# Mutating a nanobody against a Sphingomonas STAS/SEC14 protein

The target, a STAS/SEC14 domain-containing protein from Sphingomonas, or possibly one domain of it: MTLIPIADDPAFAAGIDPATRRLDFALFGHWDLPTVTRFETAIRATVARLPSLGIRPGDQVALFDTTRFTVQSPDVLAALGRIASDPRVTSRRIALVLASALLRMQAKRAMPHLAFFDSRDAALGWLAGNEPPPA

The starting nanobody: QVQLQESGGGLVQAGGSLRLSCAASGRDLDDEVLGWFRQAPGKEREFVAAINWDGDFTNYADSVKGRFTISRDNAKNTVYLQMNSLKPEDTAVYYCAARRFLVRPGDYEYWGQGTQVTVSS

Backbone model:
Amino acid sequence: MTLIPIADDPAFAAGIDPATRRLDFALFGHWDLPTVTRFETAIRATVARLPSLGIRPGDQVALFDTTRFTVQSPDVLAALGRIASDPRVTSRRIALVLASALLRMQAKRAMPHLAFFDSRDAALGWLAGNEPPPA
Amino acid sequence: QVQLQESGGGLVQAGGSLRLSCAASGRDLDDEVLGWFRQAPGKEREFVAAINWDGDFTNYADSVKGRFTISRDNAKNTVYLQMNSLKPEDTAVYYCAARRFLVRPGDYEYWGQGTQVTVSS
């Protein structure tokens, strides 16, 4: 099953795997606030597409590959944290894949409710489960 | 893993049209974004157009919007670049390139050998 592409931006990509009801995001580089605004628009577009695919919004899972995402400024992290807490775009499970200890520390502080993984395979295994998100 | 072969280049007069083809072969082409780049003598290689595997998601450089159309025939694993209203500034070697989706859009992994397009006045 191929992904349904939603965004292919120099700073991020977004797609939907309808077979697994999964949103896939990949984030790249160092961002500014205008980039966060474009990313929020892409997330909203991705979630808005779900009813046409037979997926009730909120029943999907989300994977964020941040392995090529660098350390971010405090204002970008705060903006991303507000997006991650927005109930209008929430997912049943949200997994971050990270390669950087510094980015992991930033993400845990800004978005403590997300699940964090060292590999895509571990994240995908957790996302496929039916257990509620970690507390 | 992916091999790319361009064809269809040549000499054309300004205002004319030309269609380039890029035949892709290899494994796991289902999630590949295919694109066209070009490089004029003494200049850096620049992005021209890209298309995803299902054909519905396309991107163009501003310099070619409205004149060039990228399309894809998945049964033949071939991507086309229809170039209309050609200008001398379009003269370059045109390269087909491939990358996986969810990879940085500038990070193309596979490249063809190139095909020369020359636009005369």

The site we followed lay on the target's strands at Pro5 to Asp9, Ala13 to Gly15 and Asp24 to Ala26, and on its loop residues Thr2, Leu3, Pro10, Phe28 and Arg68. Numbering runs sequentially along each chain, with no antibody scheme.

Nothing here was measured: the structures were predicted, and every outcome was inferred from them. Each step mutated the nanobody and was compared with the reference, the best design so far. The first reference was the starting nanobody, which could not be placed reliably on the target.

## Step 1: V103T + P105F

V103T + P105F, both in CDR3, came out ahead in the prediction and became the reference. The nanobody now settled into a pose, with its Phe105 against target Pro10 and its Thr103 grazing target Phe28 and Arg68. Aromatic rings stack well on proline, and threonine is a polar counterpart of valine, suited to a partly exposed position. Either mutation could have made the difference.

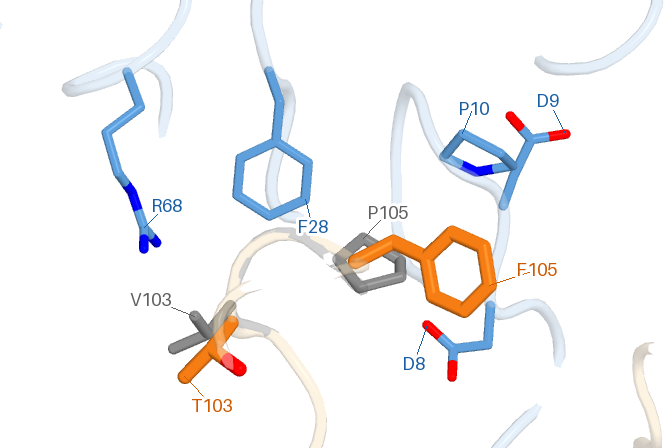
P105F and V103T near target Asp8, Asp9, Pro10, Phe28 and Arg68, with old side chains gray, new ones orange and target residues blue. Only one of the repeated predictions is pictured each time, with dashes for its possible hydrogen bonds; only those that persist from model to model count as bonds in the text.

## Step 2: L102Y + R104Y

L102Y + R104Y, also in CDR3, was predicted to be severely damaging, leaving no dependable pose. The nanobody's Leu102 had nestled among target Leu3, Ala13, Ala14, Asp24 and Ala26, while its Arg104 had lain against target Phe28. A rigid tyrosine may not have fitted the leucine's place, or the loss of arginine beside an aromatic ring may have mattered.

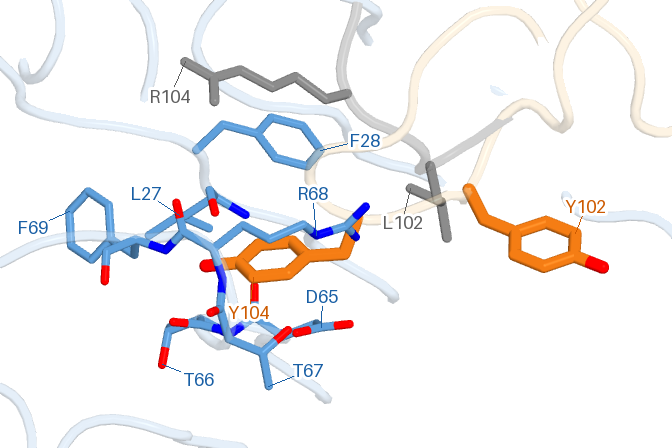
L102Y and R104Y, laid onto the earlier design's pose, near target Leu27, Phe28, Arg68 and Phe69.

## Step 3: F57P + F101V

F57P + F101V underperformed badly in silico, and the pose was lost. In CDR2, Phe57 had covered target Pro5, Ile6 and Ala7. In CDR3, Phe101 had spanned target Leu3, Pro5, Asp8, Ala13 and Ala14. Both replacements were smaller, so lost nonpolar surface was a likely cause, and proline may also have strained the backbone.

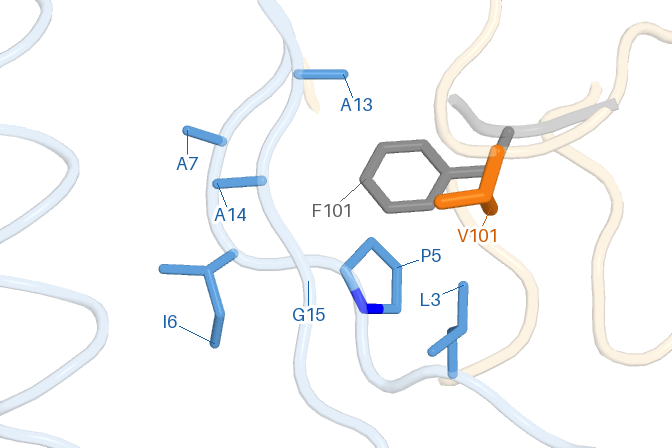
F101V beside target Leu3, Pro5, Ala13 and Ala14.

## Step 4: T103L + F105T

With T103L + F105T, the design fell far behind in the prediction. It no longer had a reliable placement. The pair took away the ring that had rested on target Pro10 and put a larger, nonpolar side chain where threonine had skimmed target Phe28 and Arg68. Their separate costs could not be told apart.

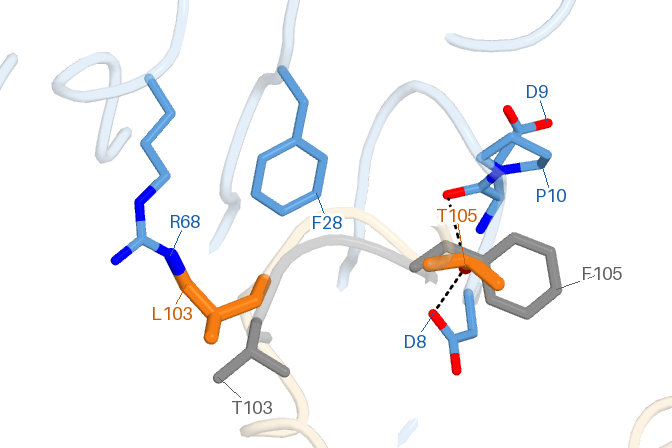
T103L and F105T near target Pro10, Phe28 and Arg68.

## Step 5: F57Y + F101L

F57Y + F101L was predicted to be very harmful. Both mutations looked conservative, yet no convincing pose remained. Tyrosine brought a hydroxyl toward the nonpolar target stretch from Pro5 to Ala7, and leucine offered less surface than Phe101 had laid across target Leu3, Ala13 and their neighbors. Either might have loosened the fit.

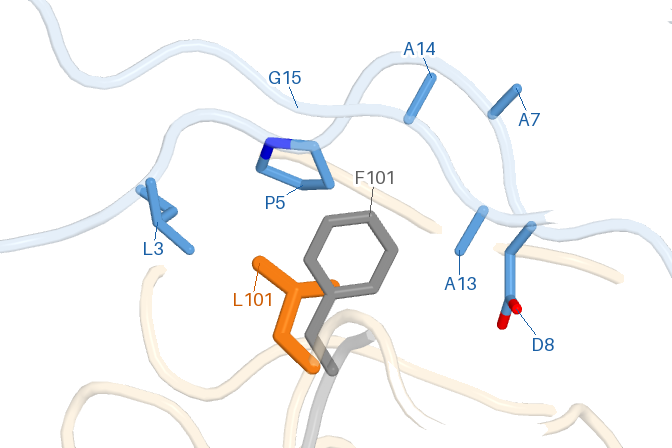
F101L beside target Leu3, Pro5, Asp8 and Ala13.

## Step 6: T103I

T103I alone underperformed by a wide margin in silico. The pose dissolved, although Thr103 had only brushed target Phe28 and Arg68. Such light contacts did not explain the result. Perhaps the small, polar threonine helped CDR3 hold its shape.

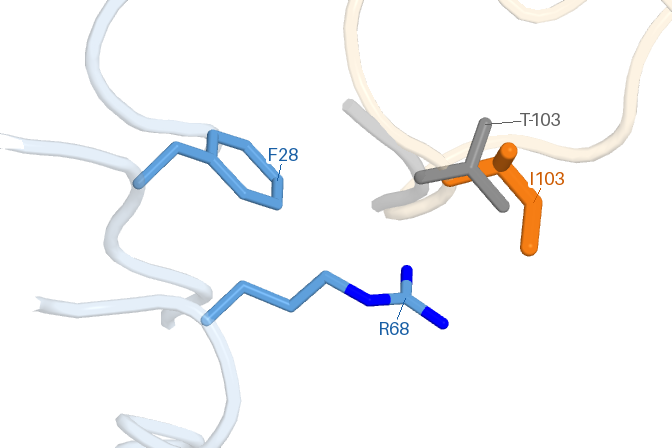
T103I near target Phe28 and Arg68.

## Step 7: D54I + F57I

D54I + F57I, both in CDR2, was predicted to be advantageous, and both mutations joined the reference. Asp54 had only skimmed target Thr2, whereas Ile54 sat against target Pro5. Ile57 kept the phenylalanine's contacts with target Pro5, Ile6 and Ala7, and the nanobody's Trp53 now reached Pro5 too. A nonpolar cluster around that proline plausibly explained the gain, though the credit belonged to the pair.

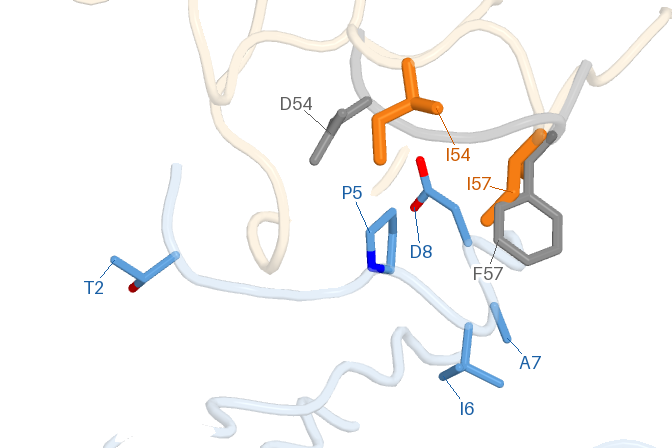
F57I and D54I beside target Thr2, Pro5, Ile6 and Ala7.

## Step 8: R99G + L102W

R99G + L102W came out far behind in the prediction and could not be placed with confidence. Arg99, in CDR3, had formed a salt bridge with target Asp8, which glycine could not replace. Tryptophan, meanwhile, may have been too bulky for the space Leu102 had filled among target Leu3, Ala13, Asp24 and Ala26.

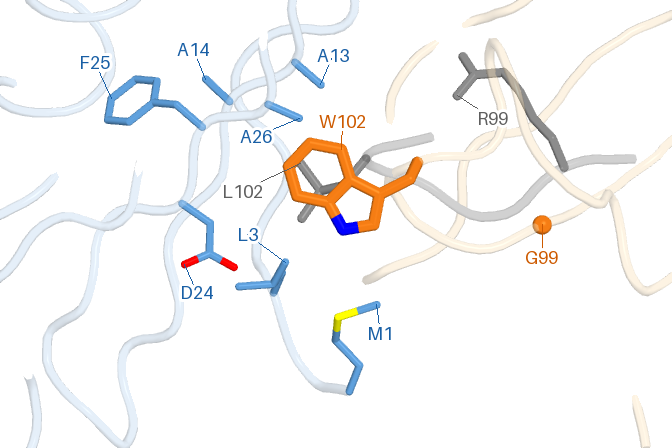
L102W and R99G, with target Leu3, Ala13, Asp24 and Ala26 drawn.

## Step 9: F101L + T103I

F101L + T103I was predicted to be strongly damaging. A pose survived, in which the nanobody's Leu101 still met target Pro5, Asp8 and Ala13 but had lost Leu3 and Ala14. Ile103 grazed target Phe28 just as threonine had. The thinner packing at 101 may have contributed, but T103I had already been costly alone on the earlier reference.

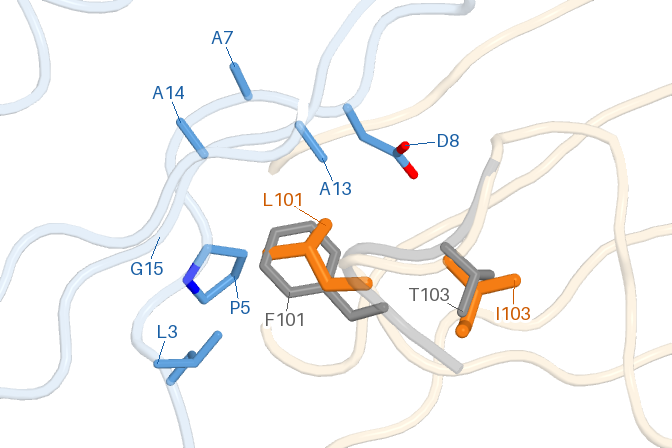
F101L and T103I, with target Leu3, Pro5, Asp8, Ala13 and Ala14 drawn.

## Step 10: I57S + L102G

The variant I57S + L102G underperformed heavily in silico. Ser57 kept no lasting hold on the target, where isoleucine had covered Pro5 to Ala7. Gly102 merely brushed target Ala13, Ala26, Phe28 and Arg68, in place of the leucine's close fit. Stripping nonpolar bulk from both loops probably left too little surface to bury.

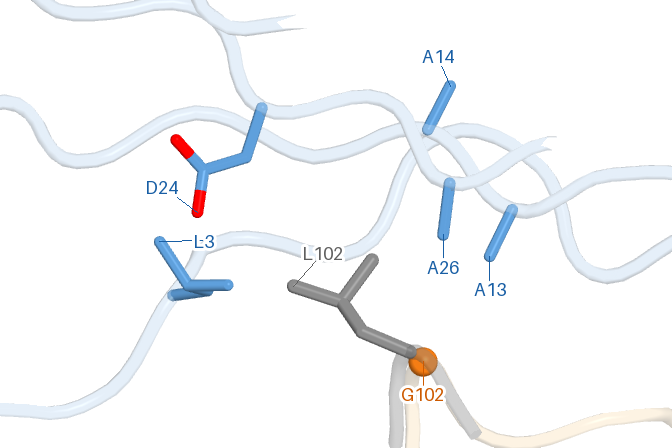
L102G beside target Leu3, Ala13, Asp24 and Ala26.

## Step 11: T103S

T103S was predicted to be harmful. Serine touched target Phe28 as lightly as threonine had, so the contacts offered no explanation. Since serine kept the hydroxyl and isoleucine had kept the branching, the loop may have needed both features, which threonine combines.

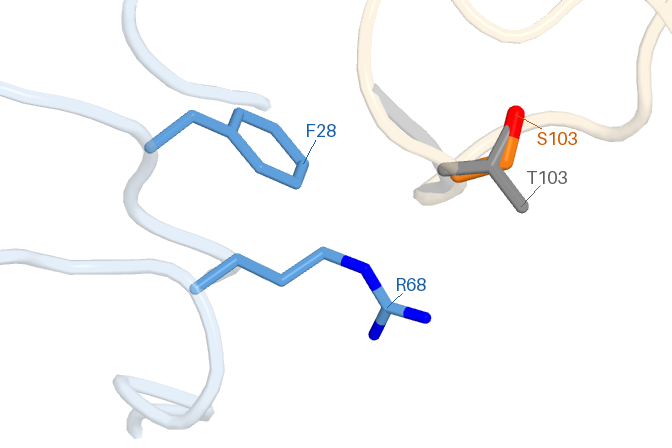
T103S near target Phe28 and Arg68.

## Step 12: F101L

On its own, F101L came out behind in the prediction. Leucine held target Leu3, Pro5 and Asp8 but let go of Ala13 and Ala14. Its nanobody neighbors adjusted: Asn52 leaned on target Pro5, Trp53 hydrogen-bonded to the backbone of target Leu3, and Leu102 reached target Ala14. These gains apparently did not replace a broad, flat ring. The setback was smaller than in step 9, suggesting that T103I had added its own cost there.

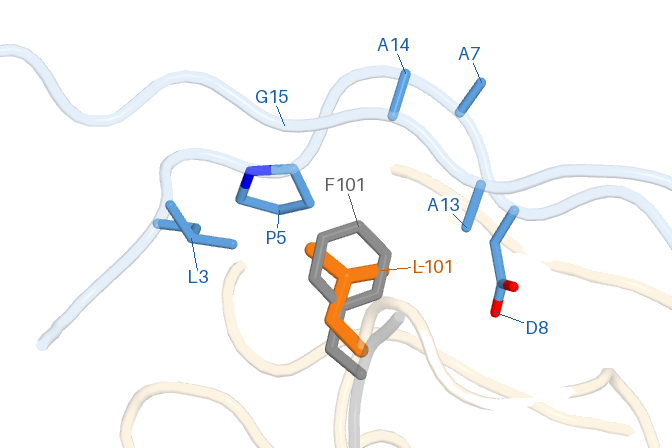
F101L among target Leu3, Pro5, Asp8, Ala13 and Ala14.

## Step 13: F105Y

F105Y underperformed the reference in silico. Phe105 had lain along target Asp8, Asp9 and Pro10, and tyrosine kept Asp9 and Pro10 but lost Asp8. The nanobody's Phe101 picked up target Gly15. The added hydroxyl may have nudged the ring out of its preferred seat.

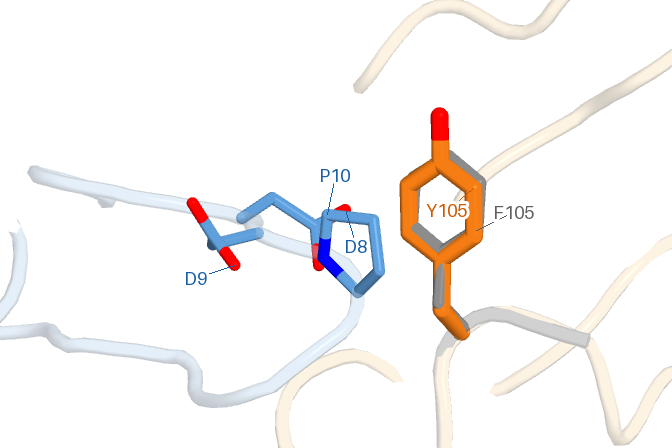
F105Y beside target Asp8, Asp9 and Pro10.

## Step 14: L102M

L102M was predicted to be helpful, and it entered the reference. Methionine kept the leucine's contacts with target Leu3, Ala13, Asp24 and Ala26, and added Ala14 and Phe25. Its longer, unbranched chain could probably thread further along the strands, without the rigid bulk of tyrosine or tryptophan.

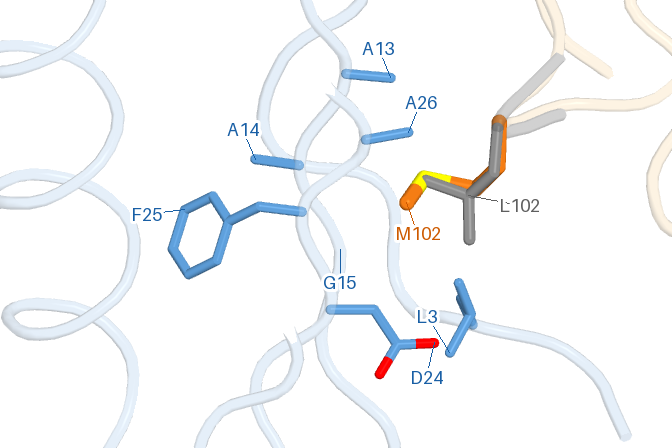
L102M among target Leu3, Ala13, Ala14, Asp24, Phe25 and Ala26.

## Step 15: I57F + F101L

I57F + F101L landed far behind in the prediction. The restored Phe57 covered target Pro5 to Ala7 as isoleucine had, but Leu101 retained only target Pro5, and the nanobody's Trp53 lost its contact with that proline. The fall was steeper than for F101L in step 12, hinting that Phe57 crowded the CDR2 cluster, although the reference had also changed in between.

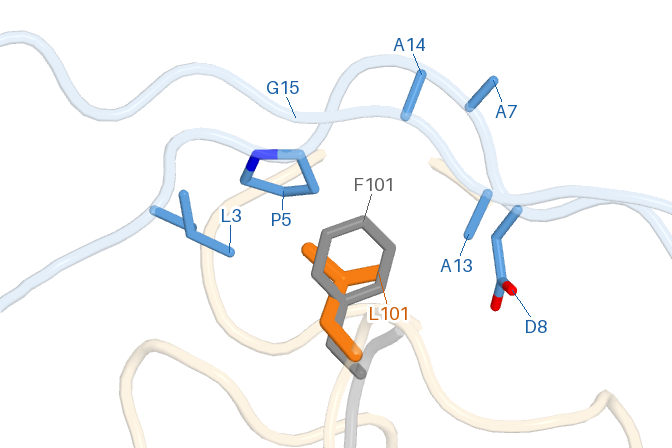
F101L near target Leu3, Pro5, Asp8, Ala13 and Ala14.

## Step 16: F105V

F105V was predicted to be damaging. Phenylalanine had rested against target Asp9 and Pro10, whereas valine met Asp8 and Pro10. The nanobody's Met102 gained a backbone hydrogen bond to target Arg68 but slipped off Ala14. Valine presumably covered the proline less well than a ring did.

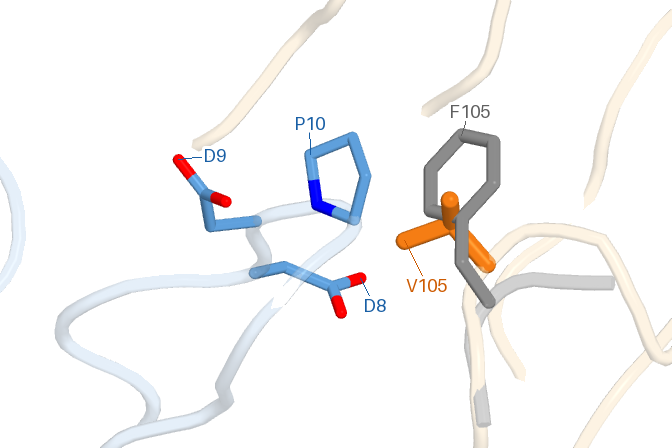
F105V beside target Asp8, Asp9 and Pro10.

## Step 17: N52G

N52G, in CDR2, underperformed in silico. Asn52 had only grazed target Pro5, and glycine made no persistent contact. Elsewhere in the nanobody, Trp53 left target Pro5 and Met102 left target Ala14, while Phe101 gained target Gly15 and Phe105 gained target Asp8. The asparagine may have braced the loop that positioned Trp53.

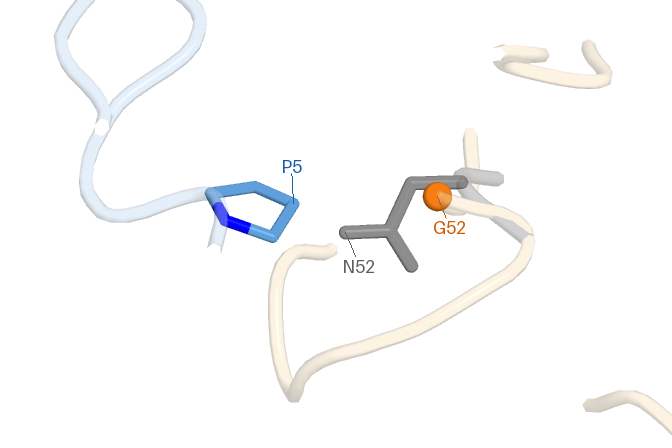
N52G near target Pro5.

## Step 18: D56Y + R99Y

D56Y + R99Y was predicted to be severely harmful, and no trustworthy pose remained. Asp56, in CDR2, had barely reached target Pro5, while Arg99 had paired with target Asp8. As in step 8, removing that salt bridge coincided with losing the pose, but Arg99 was never mutated alone.

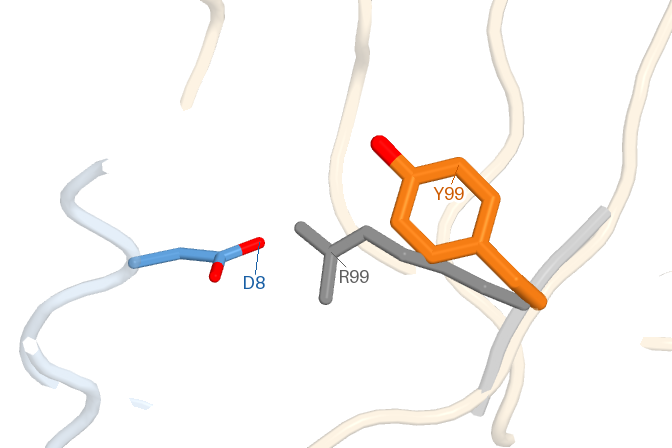
R99Y, laid onto the earlier design's pose, near target Asp8.

## The resulting nanobody

The best design overall was the reference from step 14, carrying D54I + F57I + L102M + V103T + P105F. It came out far ahead of the start in the prediction, with a modelled interface of moderate confidence.

Its sequence: QVQLQESGGGLVQAGGSLRLSCAASGRDLDDEVLGWFRQAPGKEREFVAAINWIGDITNYADSVKGRFTISRDNAKNTVYLQMNSLKPEDTAVYYCAARRFMTRFGDYEYWGQGTQVTVSS

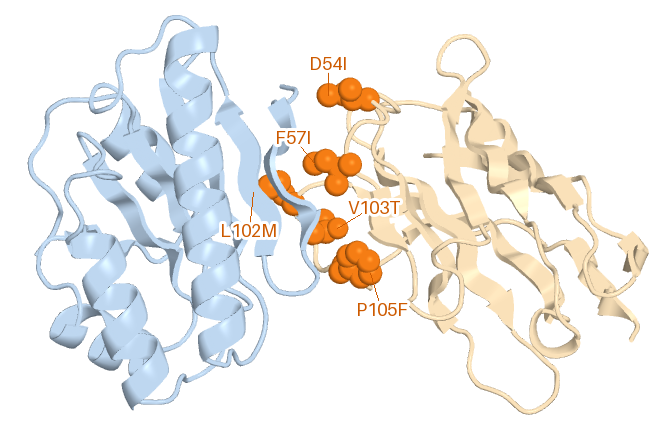
The whole final complex, with the target pale blue, the nanobody pale orange and the side chains that differ from the start as orange spheres.

## What this target wants from a binder

The predictions favored nonpolar cover from both loops. In CDR2, that meant Trp53, Ile54 and Ile57 around target Pro5, with Ile57 extending to Ile6 and Ala7. In CDR3, it meant a broad ring, Phe101, across target Leu3, Pro5, Asp8, Ala13 and Ala14, and a flexible chain, Met102, reaching target Asp24 to Ala26. Over target Asp9 and Pro10, phenylalanine at 105 was preferred to tyrosine or valine.

The favored designs also kept Arg99 paired with target Asp8 and Arg104 against target Phe28, though neither arginine was tested in isolation. The nanobody's Asn52 and Thr103 mattered more than their light contacts implied.

The predictions argued against shrinking Phe101, replacing Thr103 even with a close relative, or cutting Asn52 back to glycine. Less certainly, because these mutations came in pairs, they disfavored large aromatics or glycine at 102, proline, serine or tyrosine at 57, and losing the positive charge at 99.